User: The target is a plasmid stabilization protein from Burkholderiaceae.
Target sequence: MALDVTWSQEALDDLKRLYDFLVLNNPAAATQSTIDLIDGVDFVVDNPGLAVKLPQFAPVDIRRAFVSRYEIRFAFNLSDDQIDVVRIFSQREDR
Starting nanobody, numbered sequentially along the chain: EVQLVESGGGVVQPGGSLRLSCVASRIISNTEYMAWYRQTPGNQRDWLATILGEDRLGYADSVKGRFTVSRDNAKNTVYLQMNSLRPEDTALYYCRDLLTSYWGQGTLVTVSS

Backbone model:
């Protein structure tokens, strides 16, 4: 089953914020970490059972997966065959 | 329909230059999040350069200072300018749309005397 992935503006802003924080120390490493995160999103979209429902957001189907040191939140819209990346946090950020 | 098409590969002598192009179809909404990779036979694709939004450019250490990535939004095109080419730069070069993970078919660069 092919699910379409989209990225909310909030998720894109999170991606840029995380890149900008990392680039202060090592630009090449910041880029590699960002690519690894994006690859991890693709992996979760291909394996949606890896994302765990967050019941506090019901009835919205929000799920979470971890990629490297990042927590990624997805909105699952399975009736439309779609997964939205909605937020990204580093594991060092308090949620 | 083909979503990303690389071109500009060819044969060049060491020390030479090439400019690769990656044209995105209308299915790819824009070229804000794009990357270049290369691959030699029997190996994984190696990341080379990335555009993340308008002002964020990243390069692998192996190509920093020699390769420059750029884009032309009016043409939905991303470029890889490759200077000071070496025989170890010989590879099949791919562009990738990072947000959709679509890949082009690749364009071959051969650097030899």
């Amino acid at each position: 089953m092919a699910l379409d992935v989209t990225w909310s503006q909030e998720a894109l802003d999170d991606l840029k914020r995380l890149y900008d924080f990392l680039v202060l120390n090592n630009p090449a490493a910041a880029t590699q970490s960002t690519i690894d995160l994006i690859d991890g999103v693709d992996f979760v979209v291909d394996n949606p059972g890896l994302a765990v429902k967050l019941p506090q957001f019901a009835p919205v189907d929000i799920r979470r997966a971890f990629v490297s040191r990042y927590e990624i939140r997805f909105a699952f819209n399975l009736s439309d065959d779609q997964i939205d990346v909605v937020r990204i946090f580093s594991q060092r950020e308090d949620r | 329909e083909v979503q990303l098409v690389e071109s500009g590969g060819g044969v060049v002598q060491p020390g030479g230059s090439l400019r690769l192009s990656c044209v995105a179809s209308r299915i790819i909404s824009n070229t804000e999040y794009m990357a270049w990779y290369r691959q030699t036979p029997g190996n994984q694709r190696d990341w080379l350069a990335t555009i993340l939004g308008e002002d964020r450019l990243g390069y692998a250490d192996s190509v920093k200072g020699r390769f420059t990535v750029s884009r032309d939004n009016a043409k939905n095109t991303v470029y890889l300018q490759m200077n000071s080419l070496r025989p170890e730069d010989t590879a099949l070069y791919y562009c990738r749309d990072l947000l959709t993970s679509y890949w082009g078919q690749g364009t071959l660069v051969t650097v030899s005397s």

Advisor: All structures and outcomes here are computed predictions, with no binding measurements behind them.

User: Should the nanobody mutations Y59R and L98A go into the affinity-maturation round?

Advisor: No; they are predicted to undermine binding severely. In CDR2, Y59 only grazes target A28, while L98 in CDR3 rests against target I38. The variant has no reliable placement. Alanine may be too short to cover I38, though the new arginine could also matter. The starting design remains the template, the best so far on which each step builds.

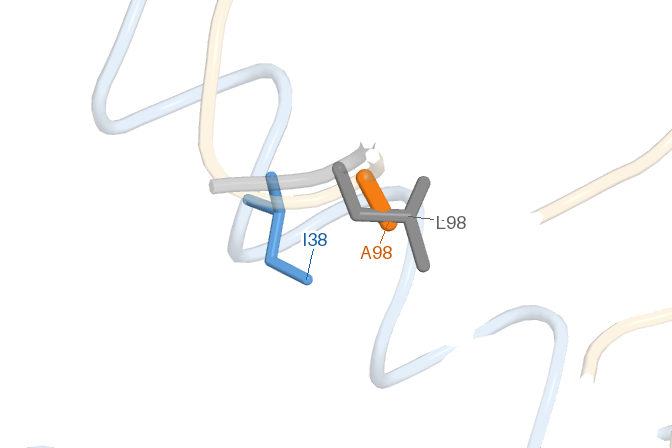
L98A near target I38, overlaid on the template's pose, with the old side chain gray, the new one orange and target residues blue. The close-ups each come from a single predicted structure, whose polar contacts are dashed; only those that persist from model to model count as bonds in the text.

User: Would the G58K, R96G variant bind better or worse than the template?

Advisor: Far worse, by prediction, with no dependable pose. R96 in CDR3 forms salt bridges with target D39 and D42, which glycine cannot do. G58 in CDR2 skims target T31, where lysine adds bulk and charge. Either change could be responsible.

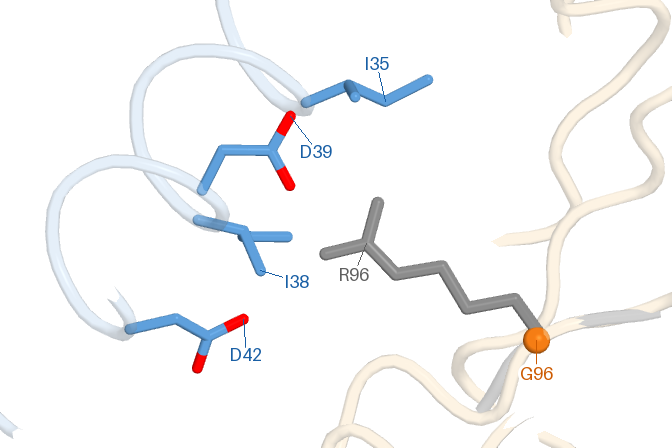
R96G overlaid on the template's pose, near target I35, I38, D39 and D42.

User: I'm worried R56L and L98K might wreck binding. Should I be?

Advisor: Yes, binding is predicted to worsen sharply. R56 in CDR2 lies along target K16 and Y19 and pairs with D20. Leucine gives up that charge pairing, and lysine at binder position 98 brings a charge toward the target's hydrophobic I38. Both are plausible costs, but the variant's placement is too uncertain to tell.

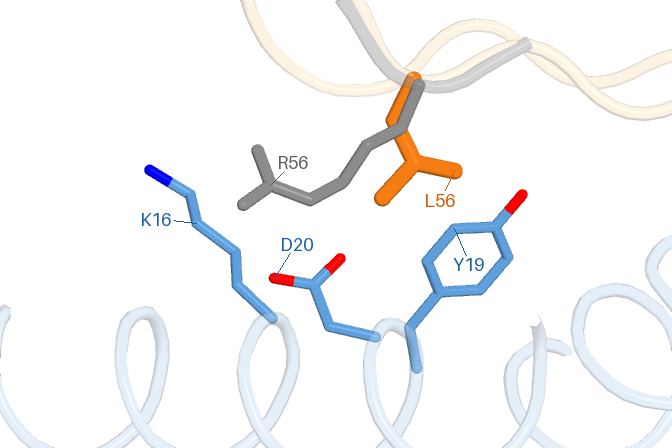
R56L overlaid on the template's pose, beside target K16, Y19 and D20.

User: Do G58N and L98Y belong in the maturation round?

Advisor: No; the predicted loss is large, and no trustworthy pose emerges. Tyrosine is much bulkier than the leucine touching target I38, and asparagine adds a side chain near target T31. Crowding at either spot is possible.

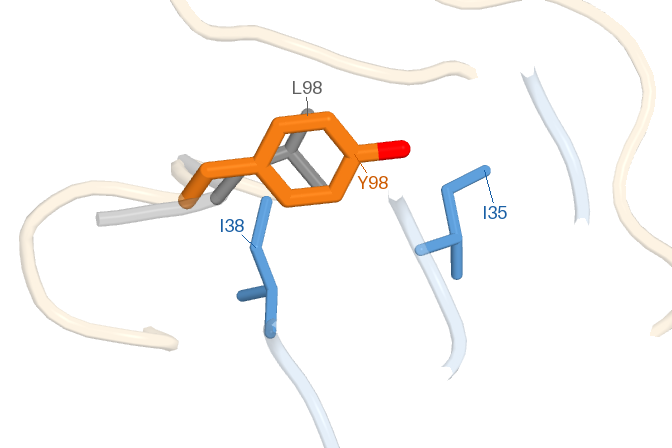
L98Y overlaid on the template's pose, near target I35 and I38.

User: Would T50Y with L57N bind better or worse than the template?

Advisor: Much worse in the model, which cannot place the variant reliably. Both sit in CDR2, where T50 meets target T31 and L57 brushes target Y19. A large ring may not fit in threonine's space against the helix, although the polar replacement for L57 could contribute.

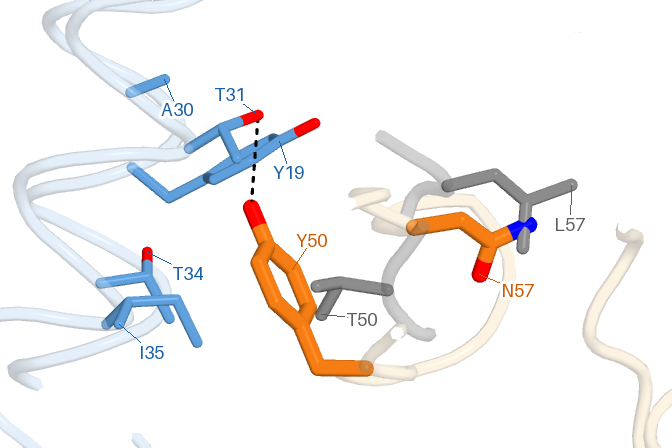
T50Y and L57N with target Y19, A30, T31, T34 and I35.

User: Should I worry about Y59F and L99I?

Advisor: Yes, binding is predicted to worsen, though less drastically than in the earlier steps. L99 in CDR3 contacts target W7 and L12 and makes a backbone hydrogen bond to W7. Isoleucine branches closer to the backbone and might disturb that arrangement, while Y59F merely removes a hydroxyl. With the pose uncertain, the cause stays open.

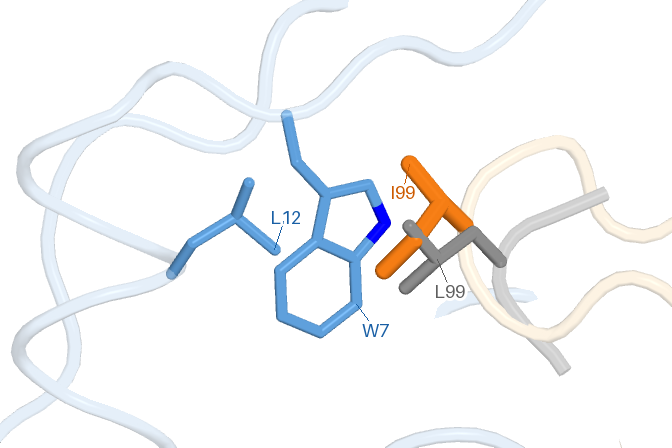
L99I beside target W7 and L12.

User: Should R56Y and G58R go into the maturation round?

Advisor: No; they are expected to weaken binding greatly, and the pose is unresolved. Tyrosine cannot replace R56's salt bridge to target D20. An arginine two positions along evidently doesn't compensate, and may itself crowd target T31.

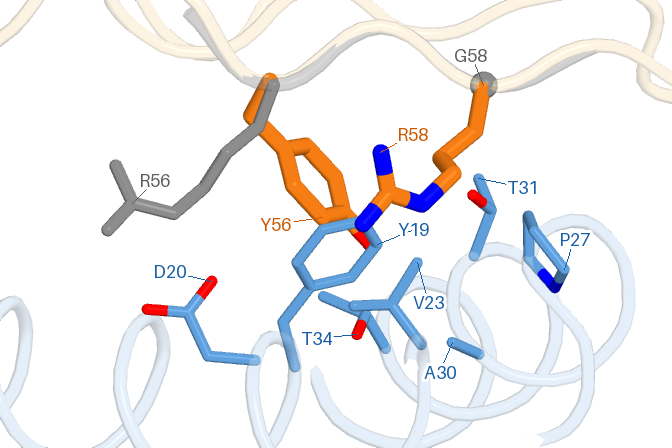
R56Y and G58R overlaid on the template's pose, near target Y19, D20 and T31.

User: Is the R96H, L99A variant better or worse than the template?

Advisor: Far worse, as computed, with no credible placement. Histidine is shorter than arginine and mostly neutral, so it probably pairs poorly with target D39 and D42. Alanine offers less surface than L99 to target W7 and L12.

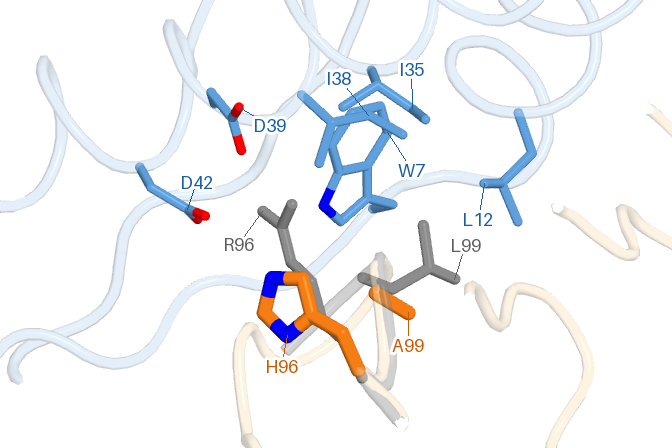
L99A and R96H overlaid on the template's pose, near target W7, L12, D39 and D42.

User: Could Y59D and R96I wreck binding?

Advisor: Yes, a steep decline is predicted, and the model settles on no pose. Isoleucine puts a hydrocarbon where R96 meets two target aspartates. Y59D adds a negative charge to a binder facing an already acidic surface, which may compound the problem.

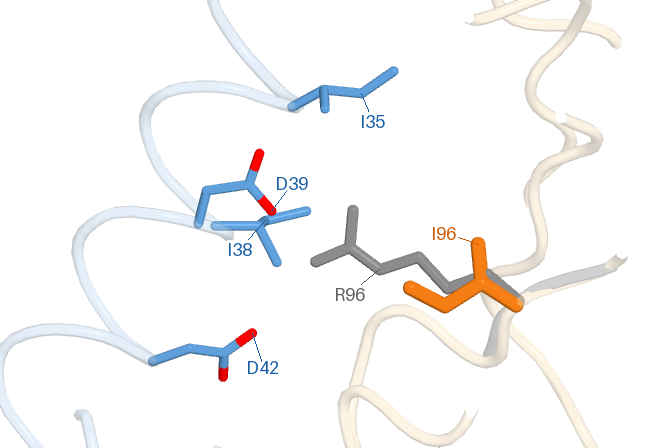
R96I overlaid on the template's pose, near target I35, I38, D39 and D42.

User: Should Y33L and G58V go forward to maturation?

Advisor: No; predicted binding falls a long way, with no reliable pose. Y33 in CDR1 sets its ring against target L12, and leucine lacks that flat face. Valine replaces the glycine near target T31, possibly costing space or backbone flexibility.

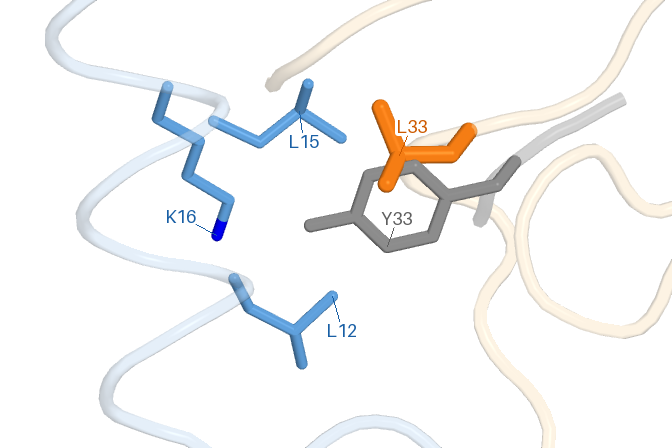
Y33L near target L12, L15 and K16.

User: Would G58R with Y59F bind better or worse than the template?

Advisor: Much worse, according to the prediction, and the placement is uncertain. The original residues hardly reach target T31 and A28, so lost contacts explain little. Every G58 replacement so far accompanies a large loss, hinting that glycine matters, but none appears alone.

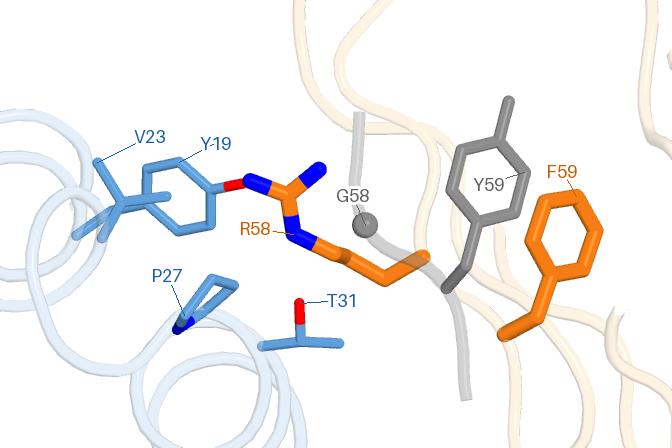
G58R and Y59F with target Y19, V23, P27 and T31.

User: I'm worried about R56E and L57T. Should I be?

Advisor: Yes, binding is predicted to suffer badly, and no convincing pose is found. Glutamate reverses the charge facing target D20, likely turning attraction into repulsion. L57T alters only a glancing contact with target Y19, so it is the less obvious suspect.

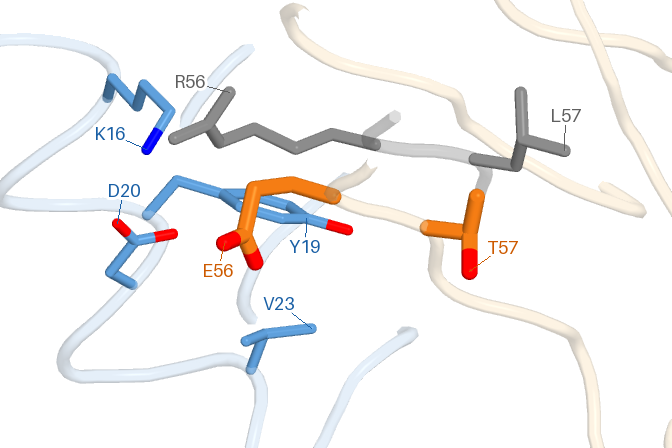
R56E and L57T near target K16, Y19, D20 and V23.

User: Should Y33F and L99P go into the maturation round?

Advisor: Yes; they are predicted to boost binding, and this variant becomes the template. F33 keeps the contact with target L12 and adds K16. P99 still touches target L12, and its backbone hydrogen-bonds to that of target W7, though it no longer packs against W7. Proline's rigidity may hold CDR3 in a shape suited to the target's strand.

The pose shifts, bringing binder L98 against target W7 and moving the hydrogen bond of binder S101 from target D42 to the backbone of V5. Binder T50 leaves target T31, and binder R96 loses target D39 but keeps D42. Neither mutation can take sole credit.

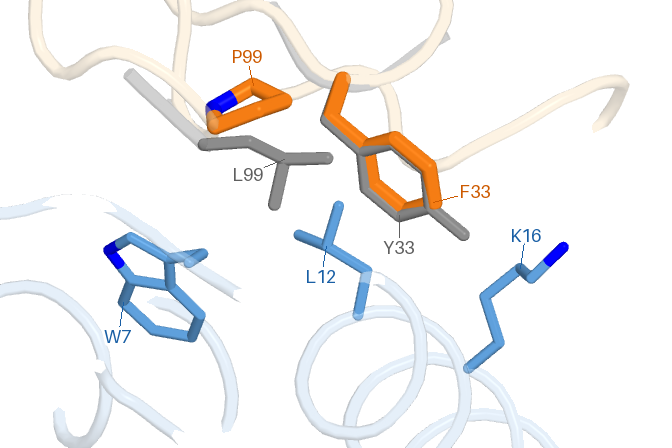
L99P and Y33F with target W7, L12 and K16, the old binder overlaid on the new pose.

User: Would F33Y with S101G bind better or worse than the new template?

Advisor: Far worse, by prediction. Y33 keeps target L12 and K16 and even gains a hydrogen bond to K16. In CDR3, however, G101 loses serine's hydrogen bond and close contact with target V5, only skimming V5 and T6. Binder L98 also leaves target I38. A loosened CDR3 is the likelier explanation, though the hydroxyl's effect isn't isolated.

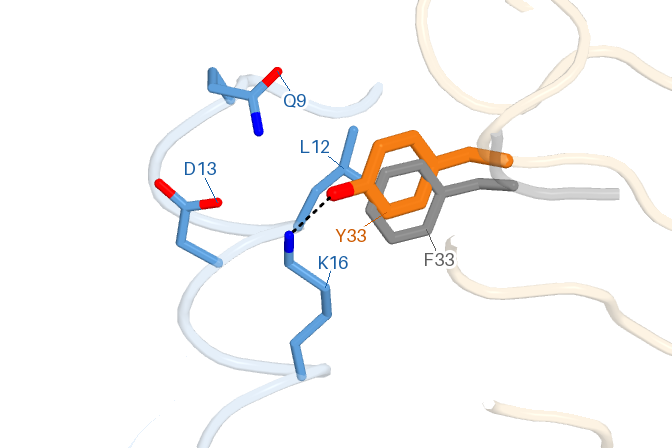
F33Y near target Q9, L12, D13 and K16.

User: Might L52M and R56L wreck binding?

Advisor: Yes, a large drop is predicted. In CDR2, M52 keeps target Y19 but trades T34 for L15. L56 still touches target K16, Y19 and D20 and removes a positive charge near K16, but loses the D20 salt bridge.

The pose shifts. Binder T50 and G58 gain contacts with target Y19, and binder W47 swaps target I35 for A28. Meanwhile, binder R96 loses its bridge to target D42, and binder L98 leaves target W7. The new contacts apparently cannot make up for the two salt bridges.

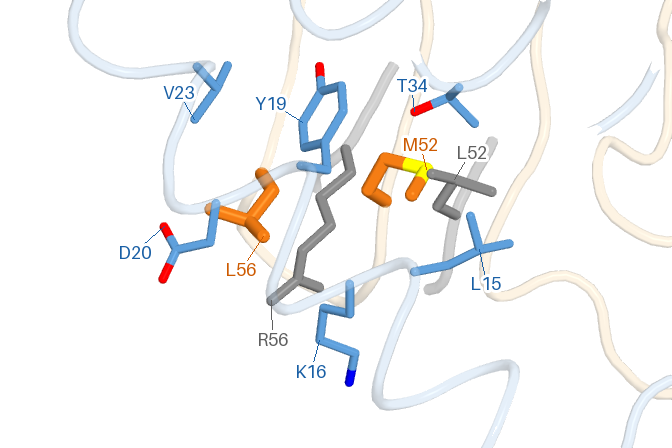
R56L and L52M with target L15, K16, Y19, D20 and T34.

User: Do F33L and Y59D belong in the maturation round?

Advisor: No; they are predicted to undermine binding heavily. L33 keeps target L12 but exchanges K16 for W7 and L15, while D59, like the tyrosine, just grazes target T31. The binder shifts, so its L52 loses target T34 and gains L12, and its R56 leaves target K16. Binder T50 and D55 pick up target I38 and K16, respectively. The ring at position 33 may help hold the pose, though the added negative charge could also matter.

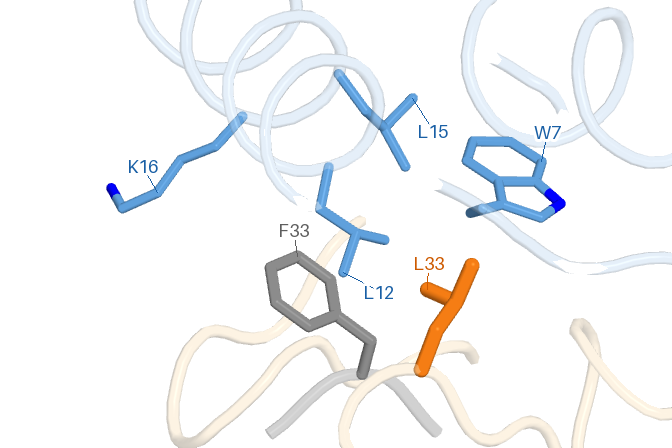
F33L near target W7, L12, L15 and K16.

User: Would R96P with T100G bind better or worse than the template?

Advisor: Much worse in the prediction, with no dependable placement. Proline removes the salt bridge to target D42 and constrains the backbone at the base of CDR3. T100 scarcely reaches target V5, but glycine there could make the loop floppier.

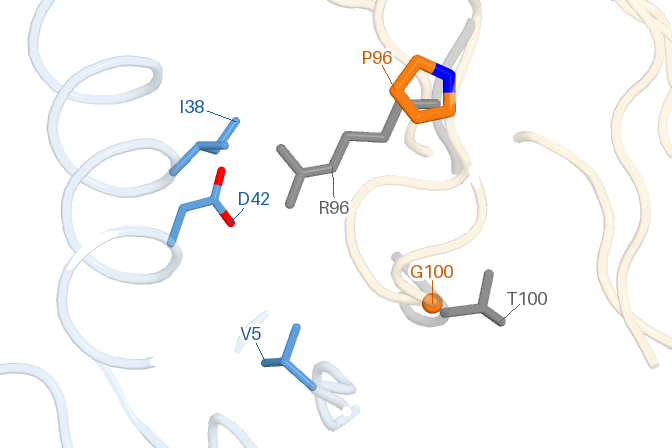
R96P and T100G overlaid on the template's pose, near target V5, I38 and D42.

User: I'm worried T50V and L98V might wreck binding. Should I be?

Advisor: No, they are predicted to enhance it greatly, and this variant becomes the template. T50 has no consistent target contact, whereas V50, similar in shape but without the hydroxyl, nestles against the target's hydrophobic I35. V98 gives up target L12, keeps W7 and I38, and adds a backbone hydrogen bond to W7. Binder framework residue Y37 also gains a hydrogen bond to target D39.

Valine favors strand conformations and may let CDR3 approach more closely while still covering I38. The two mutations share the credit.

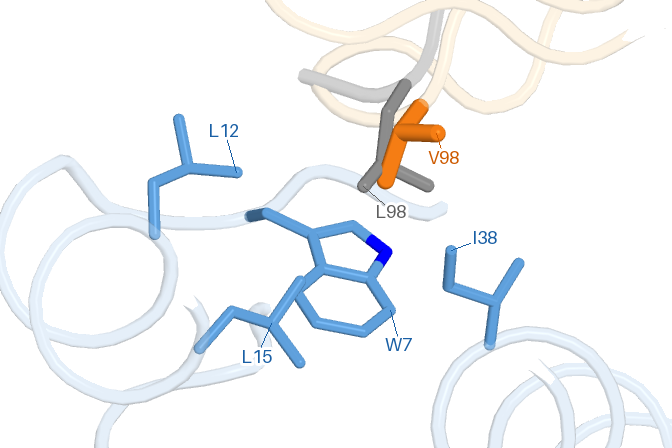
L98V with target W7, L12, L15 and I38.

User: Should F33I and L52H go into the maturation round?

Advisor: No; a large loss is predicted, and the pose becomes unreliable. Isoleucine removes the ring lying against target L12 and K16, and histidine brings polarity to L52's spot against target Y19 and T34. Either could spoil the fit, so the template stands.

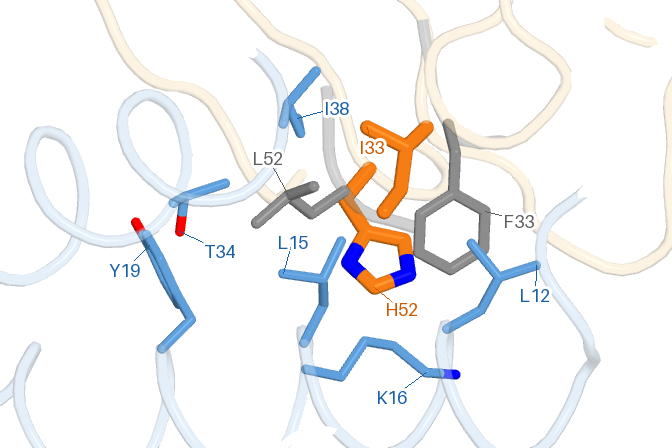
L52H and F33I overlaid on the template's pose, near target L12, K16, Y19 and T34.

User: Which design comes out best overall?

Advisor: The one carrying Y33F, T50V, L98V and L99P. It is predicted to bind far better than the start, with a confidently modelled interface.
Final sequence: EVQLVESGGGVVQPGGSLRLSCVASRIISNTEFMAWYRQTPGNQRDWLAVILGEDRLGYADSVKGRFTVSRDNAKNTVYLQMNSLRPEDTALYYCRDVPTSYWGQGTLVTVSS

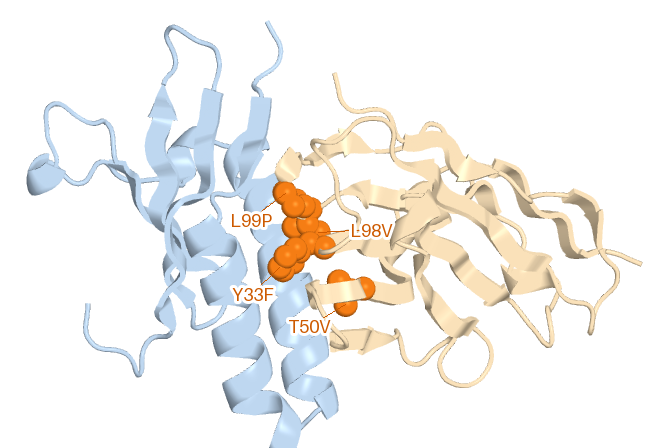
The whole final complex, with the target pale blue, the binder pale orange and side chains that differ from the start as orange spheres.

User: What does this target want from a binder?

Advisor: The predictions favor a CDR3 that hydrogen-bonds along the target's strand, with binder V98 and P99 meeting W7 and binder S101 meeting V5. On the helices, they favor hydrophobic cover: binder F33 on target L12 and K16, W47 on target T31 and I35, V50 on target I35, L52 on target Y19 and T34, and V98 on target I38. Binder R56 and R96 supply positive partners for target D20 and D42, while binder Y37 hydrogen-bonds to target D39 and the L57 backbone to target Y19.

They disfavor losing either arginine, dropping the ring at binder position 33, placing bulky side chains at 50 or 98, putting lysine or alanine at 98, and replacing G58, Y59 or S101. Because every step pairs two mutations, these are trends rather than verdicts on single residues.